Student: The target is a DUF1285 domain-containing protein from Myxococcota: MGVLTEEQIEKMRAVGLRLDRSGTFWHESADVTHPRLRQALLRWLDVRDDGKDIIRLDDKRYAYVEIEDAHLRARSAHWDGDHCTVLWDDDQEEELDYAHLRQATDHALYTTARGGKLRGRIAGSAYHAVAERIVETADGFELEAAGQRWKILNAA

The starting minibinder is: MEEFEDFSPNDQKLVFYLMYVMLGQNPGATIDDIKDPEVKAIGKAAFESYEKNREKYKDAMKQFKKFVEERRKAQ

Co-folded model of the target and the binder:
């Protein structure tokens, strides 16, 4: 294997990696099955300044990934007082981003994660946990959290 | 401890692809400067296992080398 030019490196960044709606990675036509490899890929998820989805070691060392729906999926959520914490499928926790909630027609919430960089999907048992504090108003739905009410936008 | 050798053939192939693309053409020389400990551990295990028994990975390496050659020649 000889030295690659920058143009060759760019072409090779398209390694055929895809993250499907269920959170399964695919390399070409076969699924990525090893849990440690999956968790590493999730931890590598990043977005370039121009919006392209990647798995990244640093500014130069990254590969492209196709994200079908969201980067992260909630495993669980819980309330501690009026603050909600989400456990994402990369095994990291953070407080729910209340300001960017969108509700899809399939009983799922979307929000942002990692300071706005990544998209997160909240469904299943995590959705039901968050939804304990959703209230219906004349104009739609709001989440009661952190001492205020946060509007939940409708998905398109 | 789960070893790289227990990854599926497709998972092993993906690791070789990523190490080559992300670390250039000398993955053994650059693995030590990886900051993420889990990524580093997977890369080290892949490199060490390949060095110990190259024949074990001949099919994965054949497919990987074909991918690299096609990309070098294409366009």
């Amino acid at each position: 294997m000889g030295v690659l030019t920058e143009e060759q490196i760019e072409k090779m960044r398209a390694v055929g990696l895809r993250l499907d709606r269920s959170g399964t990675f695919w390399h070409e036509s076969a699924d990525v099955t090893h849990p440690r490899l999956r968790q590493a890929l999730l931890r590598w998820l990043d977005v370039r300044d121009d919006g392209k989805d990647i798995i990244r070691l640093d500014d130069k060392r990254y590969a492209y990934v196709e994200i079908e729906d969201a980067h992260l999926r909630a495993r669980s959520a819980h309330w501690d007082g009026d603050h909600c914490t989400v456990l994402w499928d990369d095994d990291q926790e953070e407080e729910l981003d209340y300001a960017h909630l969108r509700q899809a027609t399939d009983h799922a919430l979307y929000t942002t994660a990692r300071g706005g960089k990544l998209r997160g999907r909240i469904a299943g048992s995590a959705y039901h946990a968050v939804a304990e504090r959703i209230v219906e108003t004349a104009d739609g739905f709001e989440l009661e959290a952190a001492g205020q009410r946060w509007k939940i936008l409708n998905a398109a | 401890m789960e070893e790289f050798e227990d990854f599926s053939p497709n998972d092993q192939k993906l690791v070789f692809y990523l190490m080559y693309v992300m670390l250039g053409q000398n993955p053994g020389a650059t693995i030590d400067d990886i900051k993420d400990p889990e990524v580093k551990a997977i890369g080290k295990a892949a490199f060490e296992s390949y060095e110990k028994n190259r024949e074990k990975y001949k099919d994965a390496m054949k497919q990987f080398k074909k991918f690299v050659e096609e990309r070098r020649k294409a366009q």

Tutor: All structures and binding outcomes here are computed predictions, not laboratory measurements.

Student: With Asp11→Tyr, Arg72→Tyr and Gln75→Tyr, is the binder stronger or weaker than at the start?

Tutor: Far weaker, by prediction. Binder Asp11, in helix 1, hydrogen-bonds to target Thr33 and the backbone of His34. Binder Arg72 rests on target Leu4, and Gln75's backbone bonds to target Lys11. The candidate has no reliable bound arrangement. Tyrosine may be too bulky to replace Asp11, but the three changes cannot be separated.

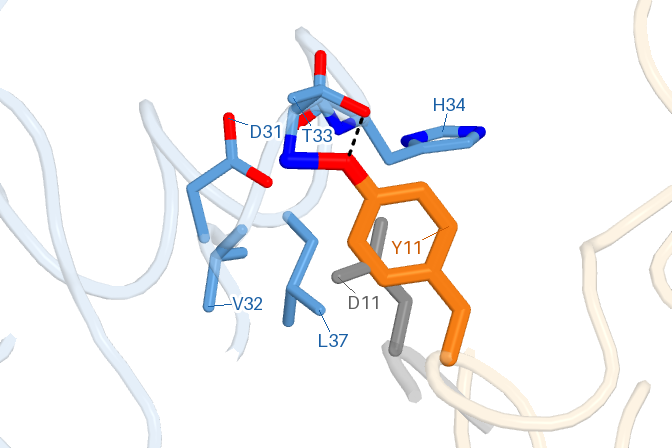
Asp11→Tyr near target Val32, Thr33, His34 and Leu37, with the old side chain gray, the new one orange and target residues blue. Each close-up shows one of several predicted models, with close polar atoms joined by dashes; only those that persist from model to model count as bonds in the text.

Student: How does Phe7→Met rate: better, worse or equivalent?

Tutor: Worse in predicted binding. Phe7, in a binder loop, lies against target His34 and Leu37, and with methionine the binder cannot be placed with confidence. A flat ring probably suits that patch better than a flexible chain.

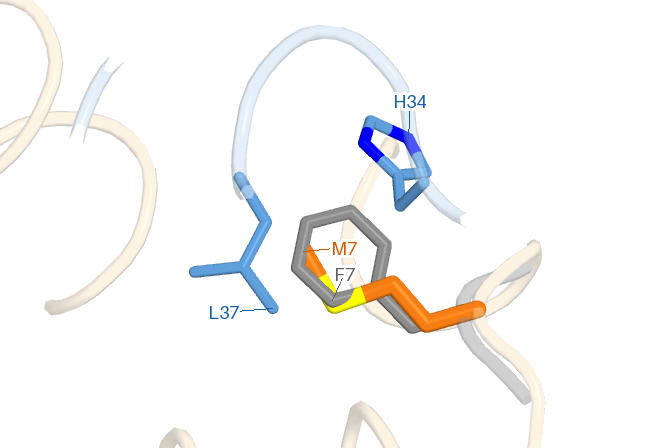
Phe7→Met beside target His34 and Leu37.

Student: Do Asp11→Leu, Val21→Lys and Gln25→Ser strengthen or weaken the complex?

Tutor: They are predicted to weaken it greatly, leaving its geometry uncertain. Leucine cannot make Asp11's side-chain hydrogen bonds, and lysine brings positive charge where binder Val21 meets target Met12 and Arg13. Either could matter; binder Gln25 has no stable contact to lose.

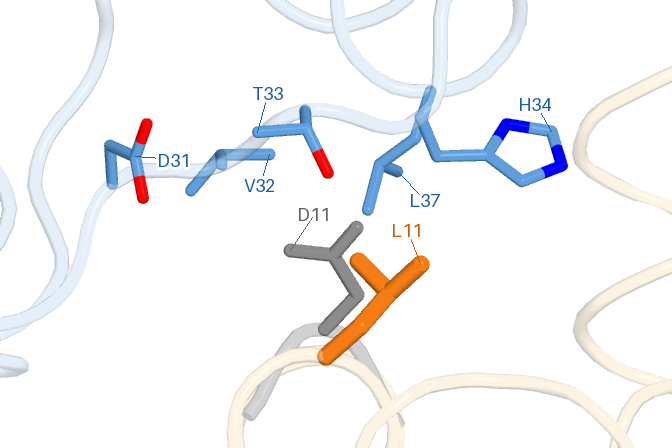
Asp11→Leu with target Val32, Thr33, His34 and Leu37.

Student: I'm worried Arg72→Asn might wreck binding. Should I be?

Tutor: Yes, binding is predicted to worsen. Arg72 reaches from the binder's helix 3 to target Leu4. Asparagine may be too short to do that, though there is no dependable model of its contacts.

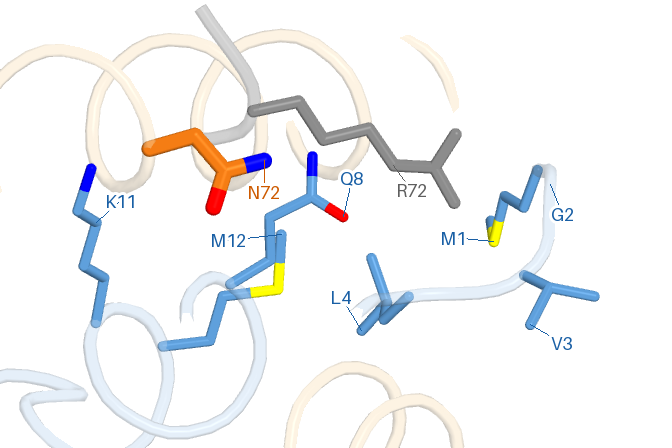
Arg72→Asn laid onto the earlier design's pose, near target Leu4, Gln8 and Met12.

Student: What's the likely effect of Tyr20→Gln?

Tutor: A predicted loss in binding. In helix 1, binder Tyr20 covers target Met1, Leu4 and Met12. Glutamine only grazes Met12, and binder Val68 loses its contact there too. This greasy patch seems to prefer a broad ring to a polar amide.

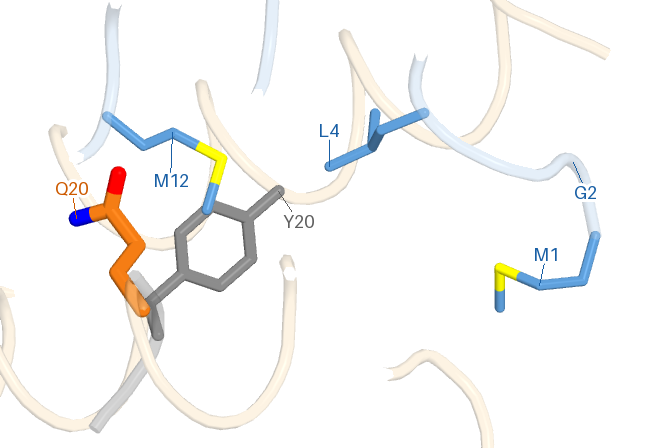
Tyr20→Gln facing target Met1, Leu4 and Met12.

Student: Tell me whether Lys65→Tyr hurts or helps.

Tutor: It hurts predicted binding. Binder Lys65, in helix 3, has no consistent partner, while tyrosine reaches target Met1. That added contact doesn't explain the loss. The starting design remains the current lead.

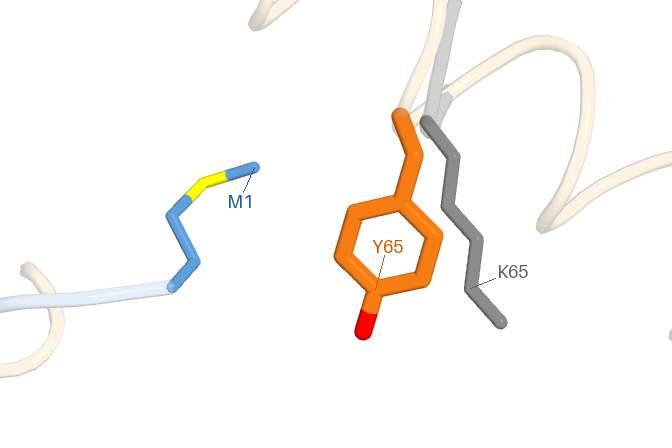
Lys65→Tyr next to target Met1.

Student: Which describes Asp36→Asn: a stronger binder than the current lead, or a weaker one?

Tutor: A far stronger one, as modelled, and it becomes the current lead. Asp36, in a binder loop, forms a salt bridge with target Arg43, whereas asparagine merely brushes target Leu57. Binder Tyr20 and Val68 also lose target Met1 and Met12, respectively. These contacts don't account for the gain, but they show that a modelled salt bridge can be dispensable.

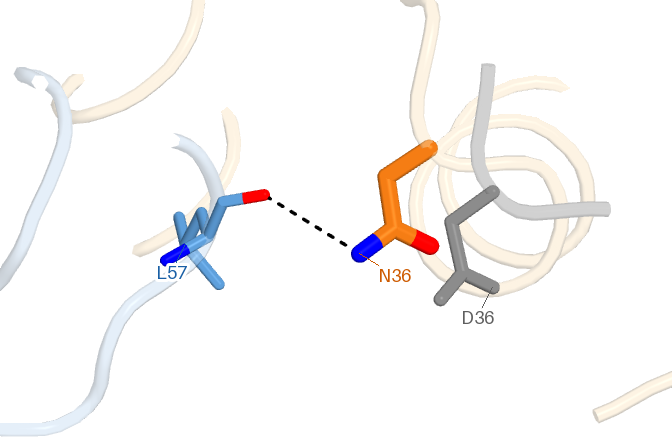
Asp36→Asn near target Leu57, with the old binder laid onto the new pose.

Student: Are Phe7→Ser, Pro27→Leu and Glu70→Gln together better, worse or equivalent?

Tutor: Far worse in computed binding. Ser7 keeps target His34 but loses Leu37. Binder Leu27 meets target Val3, where proline skims Gly2, and Gln70 drops a faint contact with target Lys11. Losing the ring is a plausible cause, given Phe7→Met, but it isn't isolated here.

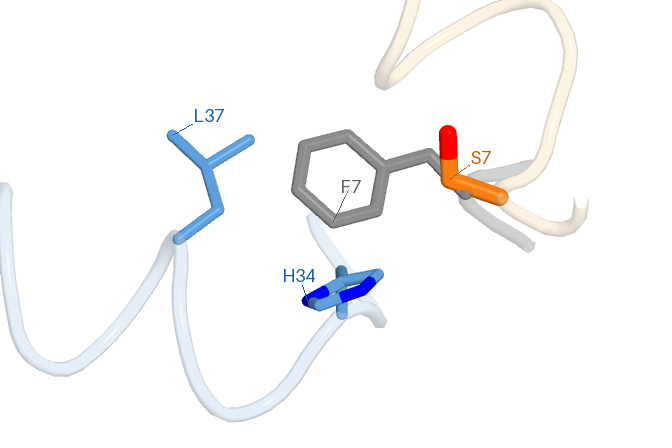
Phe7→Ser beside target His34 and Leu37.

Student: Does Lys13→His strengthen or weaken the complex?

Tutor: It weakens the modelled complex. Binder Lys13, in helix 1, lies along target His27 and forms a salt bridge with Glu28. Histidine, shorter and mostly uncharged, loses the bridge and hardly reaches His27. That apparently outweighs binder Val68 regaining target Met12.

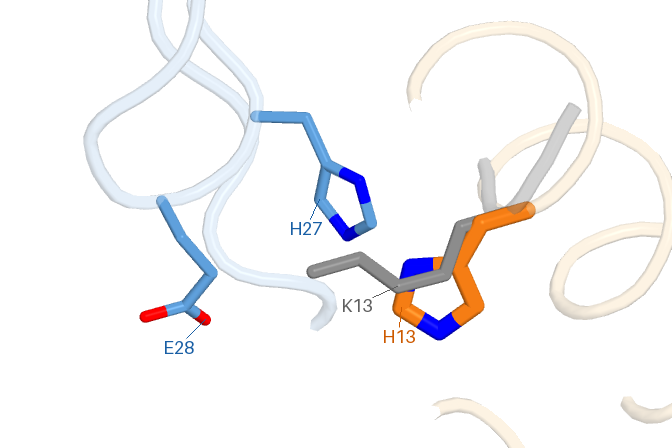
Lys13→His with target His27 and Glu28.

Student: Should I worry that Asn36→Thr spoils binding?

Tutor: No, predicted binding stays about level. Threonine sits against target Arg43 and Trp44, replacing asparagine's slight contact with Leu57. Either small neutral side chain seems acceptable, and the current lead keeps Asn36.

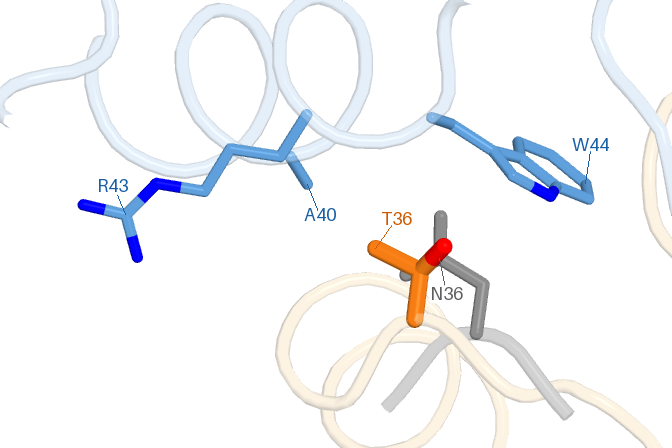
Asn36→Thr near target Ala40, Arg43 and Trp44, with the old binder laid onto the new pose.

Student: What should I expect from Leu14→Phe?

Tutor: A large loss in predicted binding. Binder Leu14, in helix 1, nestles against target Leu17 and His27. Phenylalanine keeps both and adds target Val32 and Leu41, but binder Asn10 stops resting on target Ala30. The bigger ring may wedge the helix out of position, so more contacts need not mean a better fit.

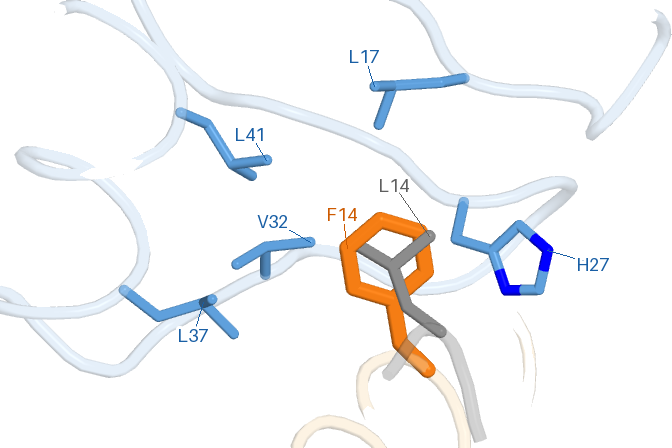
Leu14→Phe among target Leu17, His27, Val32 and Leu41.

Student: Does Gly24→Ser hurt or help?

Tutor: Neither, by prediction. At this helix 1 position, both residues only skim target Leu4 and Met12, so there appears to be room for a small side chain. Binder Phe67 gains contact with target Met12 without evident benefit. Gly24 stays.

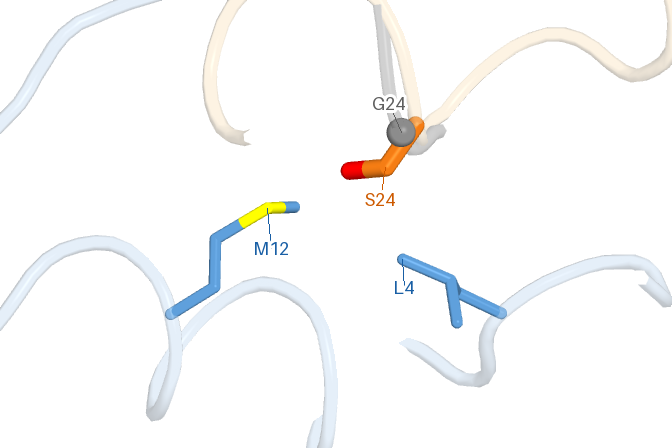
Gly24→Ser near target Leu4 and Met12.

Student: Does Arg71→Ile make a stronger binder or a weaker one?

Tutor: A stronger one, as computed, and it becomes the current lead. Binder Arg71, in helix 3, lies on target Lys11 and Met12 and hydrogen-bonds to the backbone of Lys11 and Ala14. Isoleucine gives up those bonds but keeps the packing, extends it to target Gln8 and bonds to Gln8 through its backbone. Binder Phe67 also settles on target Met12, and binder Asn10 bonds to target Asp31's backbone. A compact nonpolar side chain may suit this helix better than a positive charge beside its lysine.

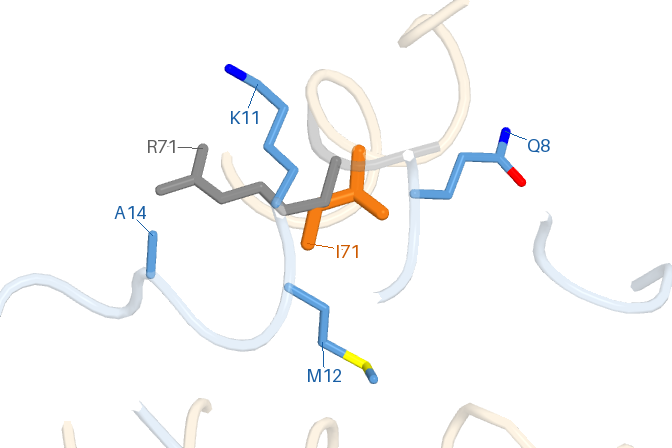
Arg71→Ile with target Gln8, Lys11, Met12 and Ala14.

Student: Evaluate Asp6→Pro, Val39→Leu and Phe67→Trp: better, worse or equivalent?

Tutor: Better in predicted binding, so all three join the current lead. Each keeps its partners: Pro6, in a loop, grazes target His34; Leu39, in helix 2, meets target Trp44 and Leu57; and Trp67, in helix 3, covers target Met12 and Val15. Binder Glu5 and Asp11 gain contacts with target His34, while binder Phe7 loses target Leu37. Proline may stiffen the loop and the larger side chains may fill space better, but none can be credited alone.

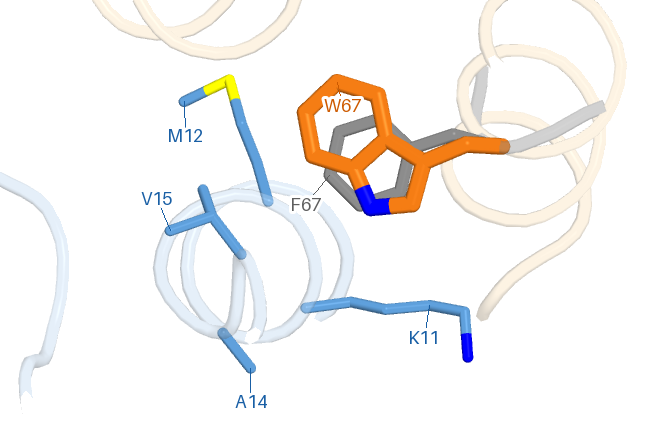
Phe67→Trp near target Lys11, Met12, Ala14 and Val15.

Student: Does Val21→Ile strengthen or weaken the complex?

Tutor: It is predicted to do neither. In the current lead, helix 1's Val21 touches target Leu57 and Tyr62. Isoleucine touches target Met12, Leu57, Arg61 and Ala63, but binder Asn26 loses its hydrogen bond to target Arg61, and binder Trp67 leaves target Val15. The gains and losses may cancel, and Val21 stays.

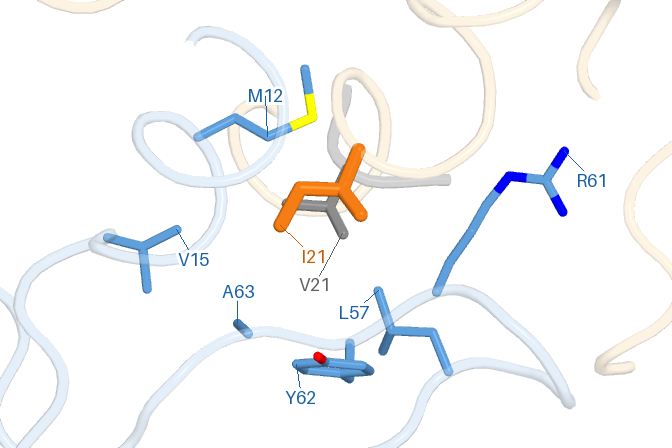
Val21→Ile among target Met12, Leu57, Arg61, Tyr62 and Ala63.

Student: Should I worry about Pro6→Asp, Leu39→Val and Ile71→Arg?

Tutor: Yes, binding is predicted to worsen. Positions 6 and 39 keep their partners, while Arg71 trades target Gln8 for its old backbone bonds. Some earlier contacts return, but binder Glu5 and Asn10 lose their hydrogen bonds to target His34 and Asp31. Since this candidate retains Trp67, at least one of the three reverted positions seems to matter, consistent with the earlier gain from Ile71.

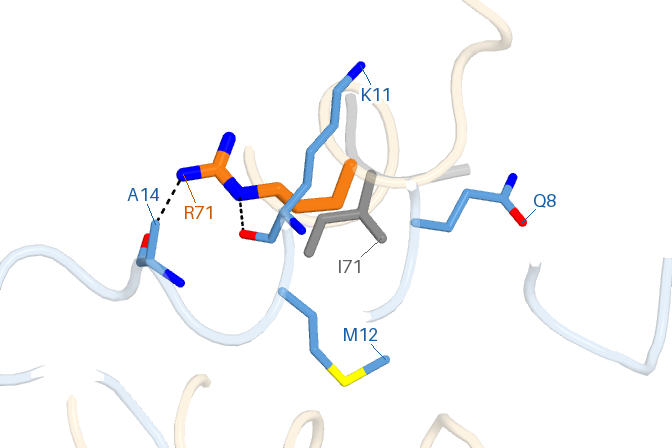
Ile71→Arg beside target Gln8, Lys11, Met12 and Ala14.

Student: What's the likely effect of Leu18→Ile, Asn36→Glu and Ala74→Leu?

Tutor: No real difference in predicted binding. Ile18, in helix 1, sits against target Trp44, Ile55 and Leu57, where leucine makes only faint contacts. Near the binder's end, Leu74 keeps target Gln8 and adds Glu7 and Lys11. But Glu36 hardly reaches target Trp44 and lacks the bond Asn36 now makes to target Leu57's backbone. These effects may offset one another, and the current lead stands.

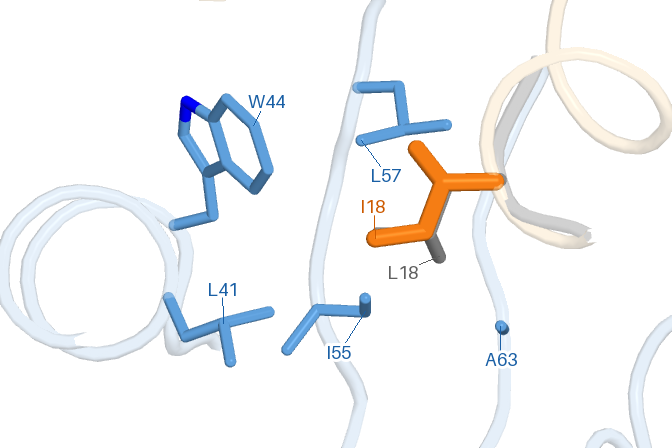
Leu18→Ile with target Leu41, Trp44, Ile55 and Leu57.

Student: Which design is best overall?

Tutor: The one carrying Asp6→Pro, Asp36→Asn, Val39→Leu, Phe67→Trp and Arg71→Ile. It is predicted to bind far better than the start, with a confidently modelled interface: MEEFEPFSPNDQKLVFYLMYVMLGQNPGATIDDIKNPELKAIGKAAFESYEKNREKYKDAMKQFKKWVEEIRKAQ

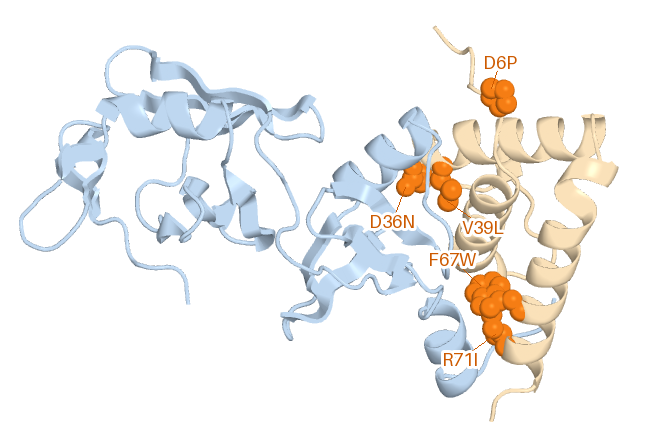
The whole final complex, with the target pale blue, the binder pale orange and side chains that differ from the start as orange spheres.

Student: So what does this target want from a binder?

Tutor: Along helix 1 and the loop before it, the predictions favor aromatic Phe7 against target His34, Asp11 hydrogen-bonding to target Thr33 and His34, and positive Lys13 paired with target Glu28. They also favor medium-sized Leu14 on target Leu17 and His27, Tyr20's ring on target Met12, and valine or isoleucine at 21.

Near target Trp44 and Leu57, they favor a small neutral residue at binder position 36, with nonpolar Leu39 alongside. In helix 3, they favor hydrophobic Ile71 over target Met12, accompanied by Trp67, and a long side chain at 72. Pro6, Leu39 and Trp67 are supported only as a group.

They discourage aspartate at binder position 36, a bulky ring at 14, tyrosine at 65, and removing the rings at 7 and 20 or the charge at 13. Replacing Asp11 with a large uncharged residue also looks risky, though that evidence comes only from combined changes.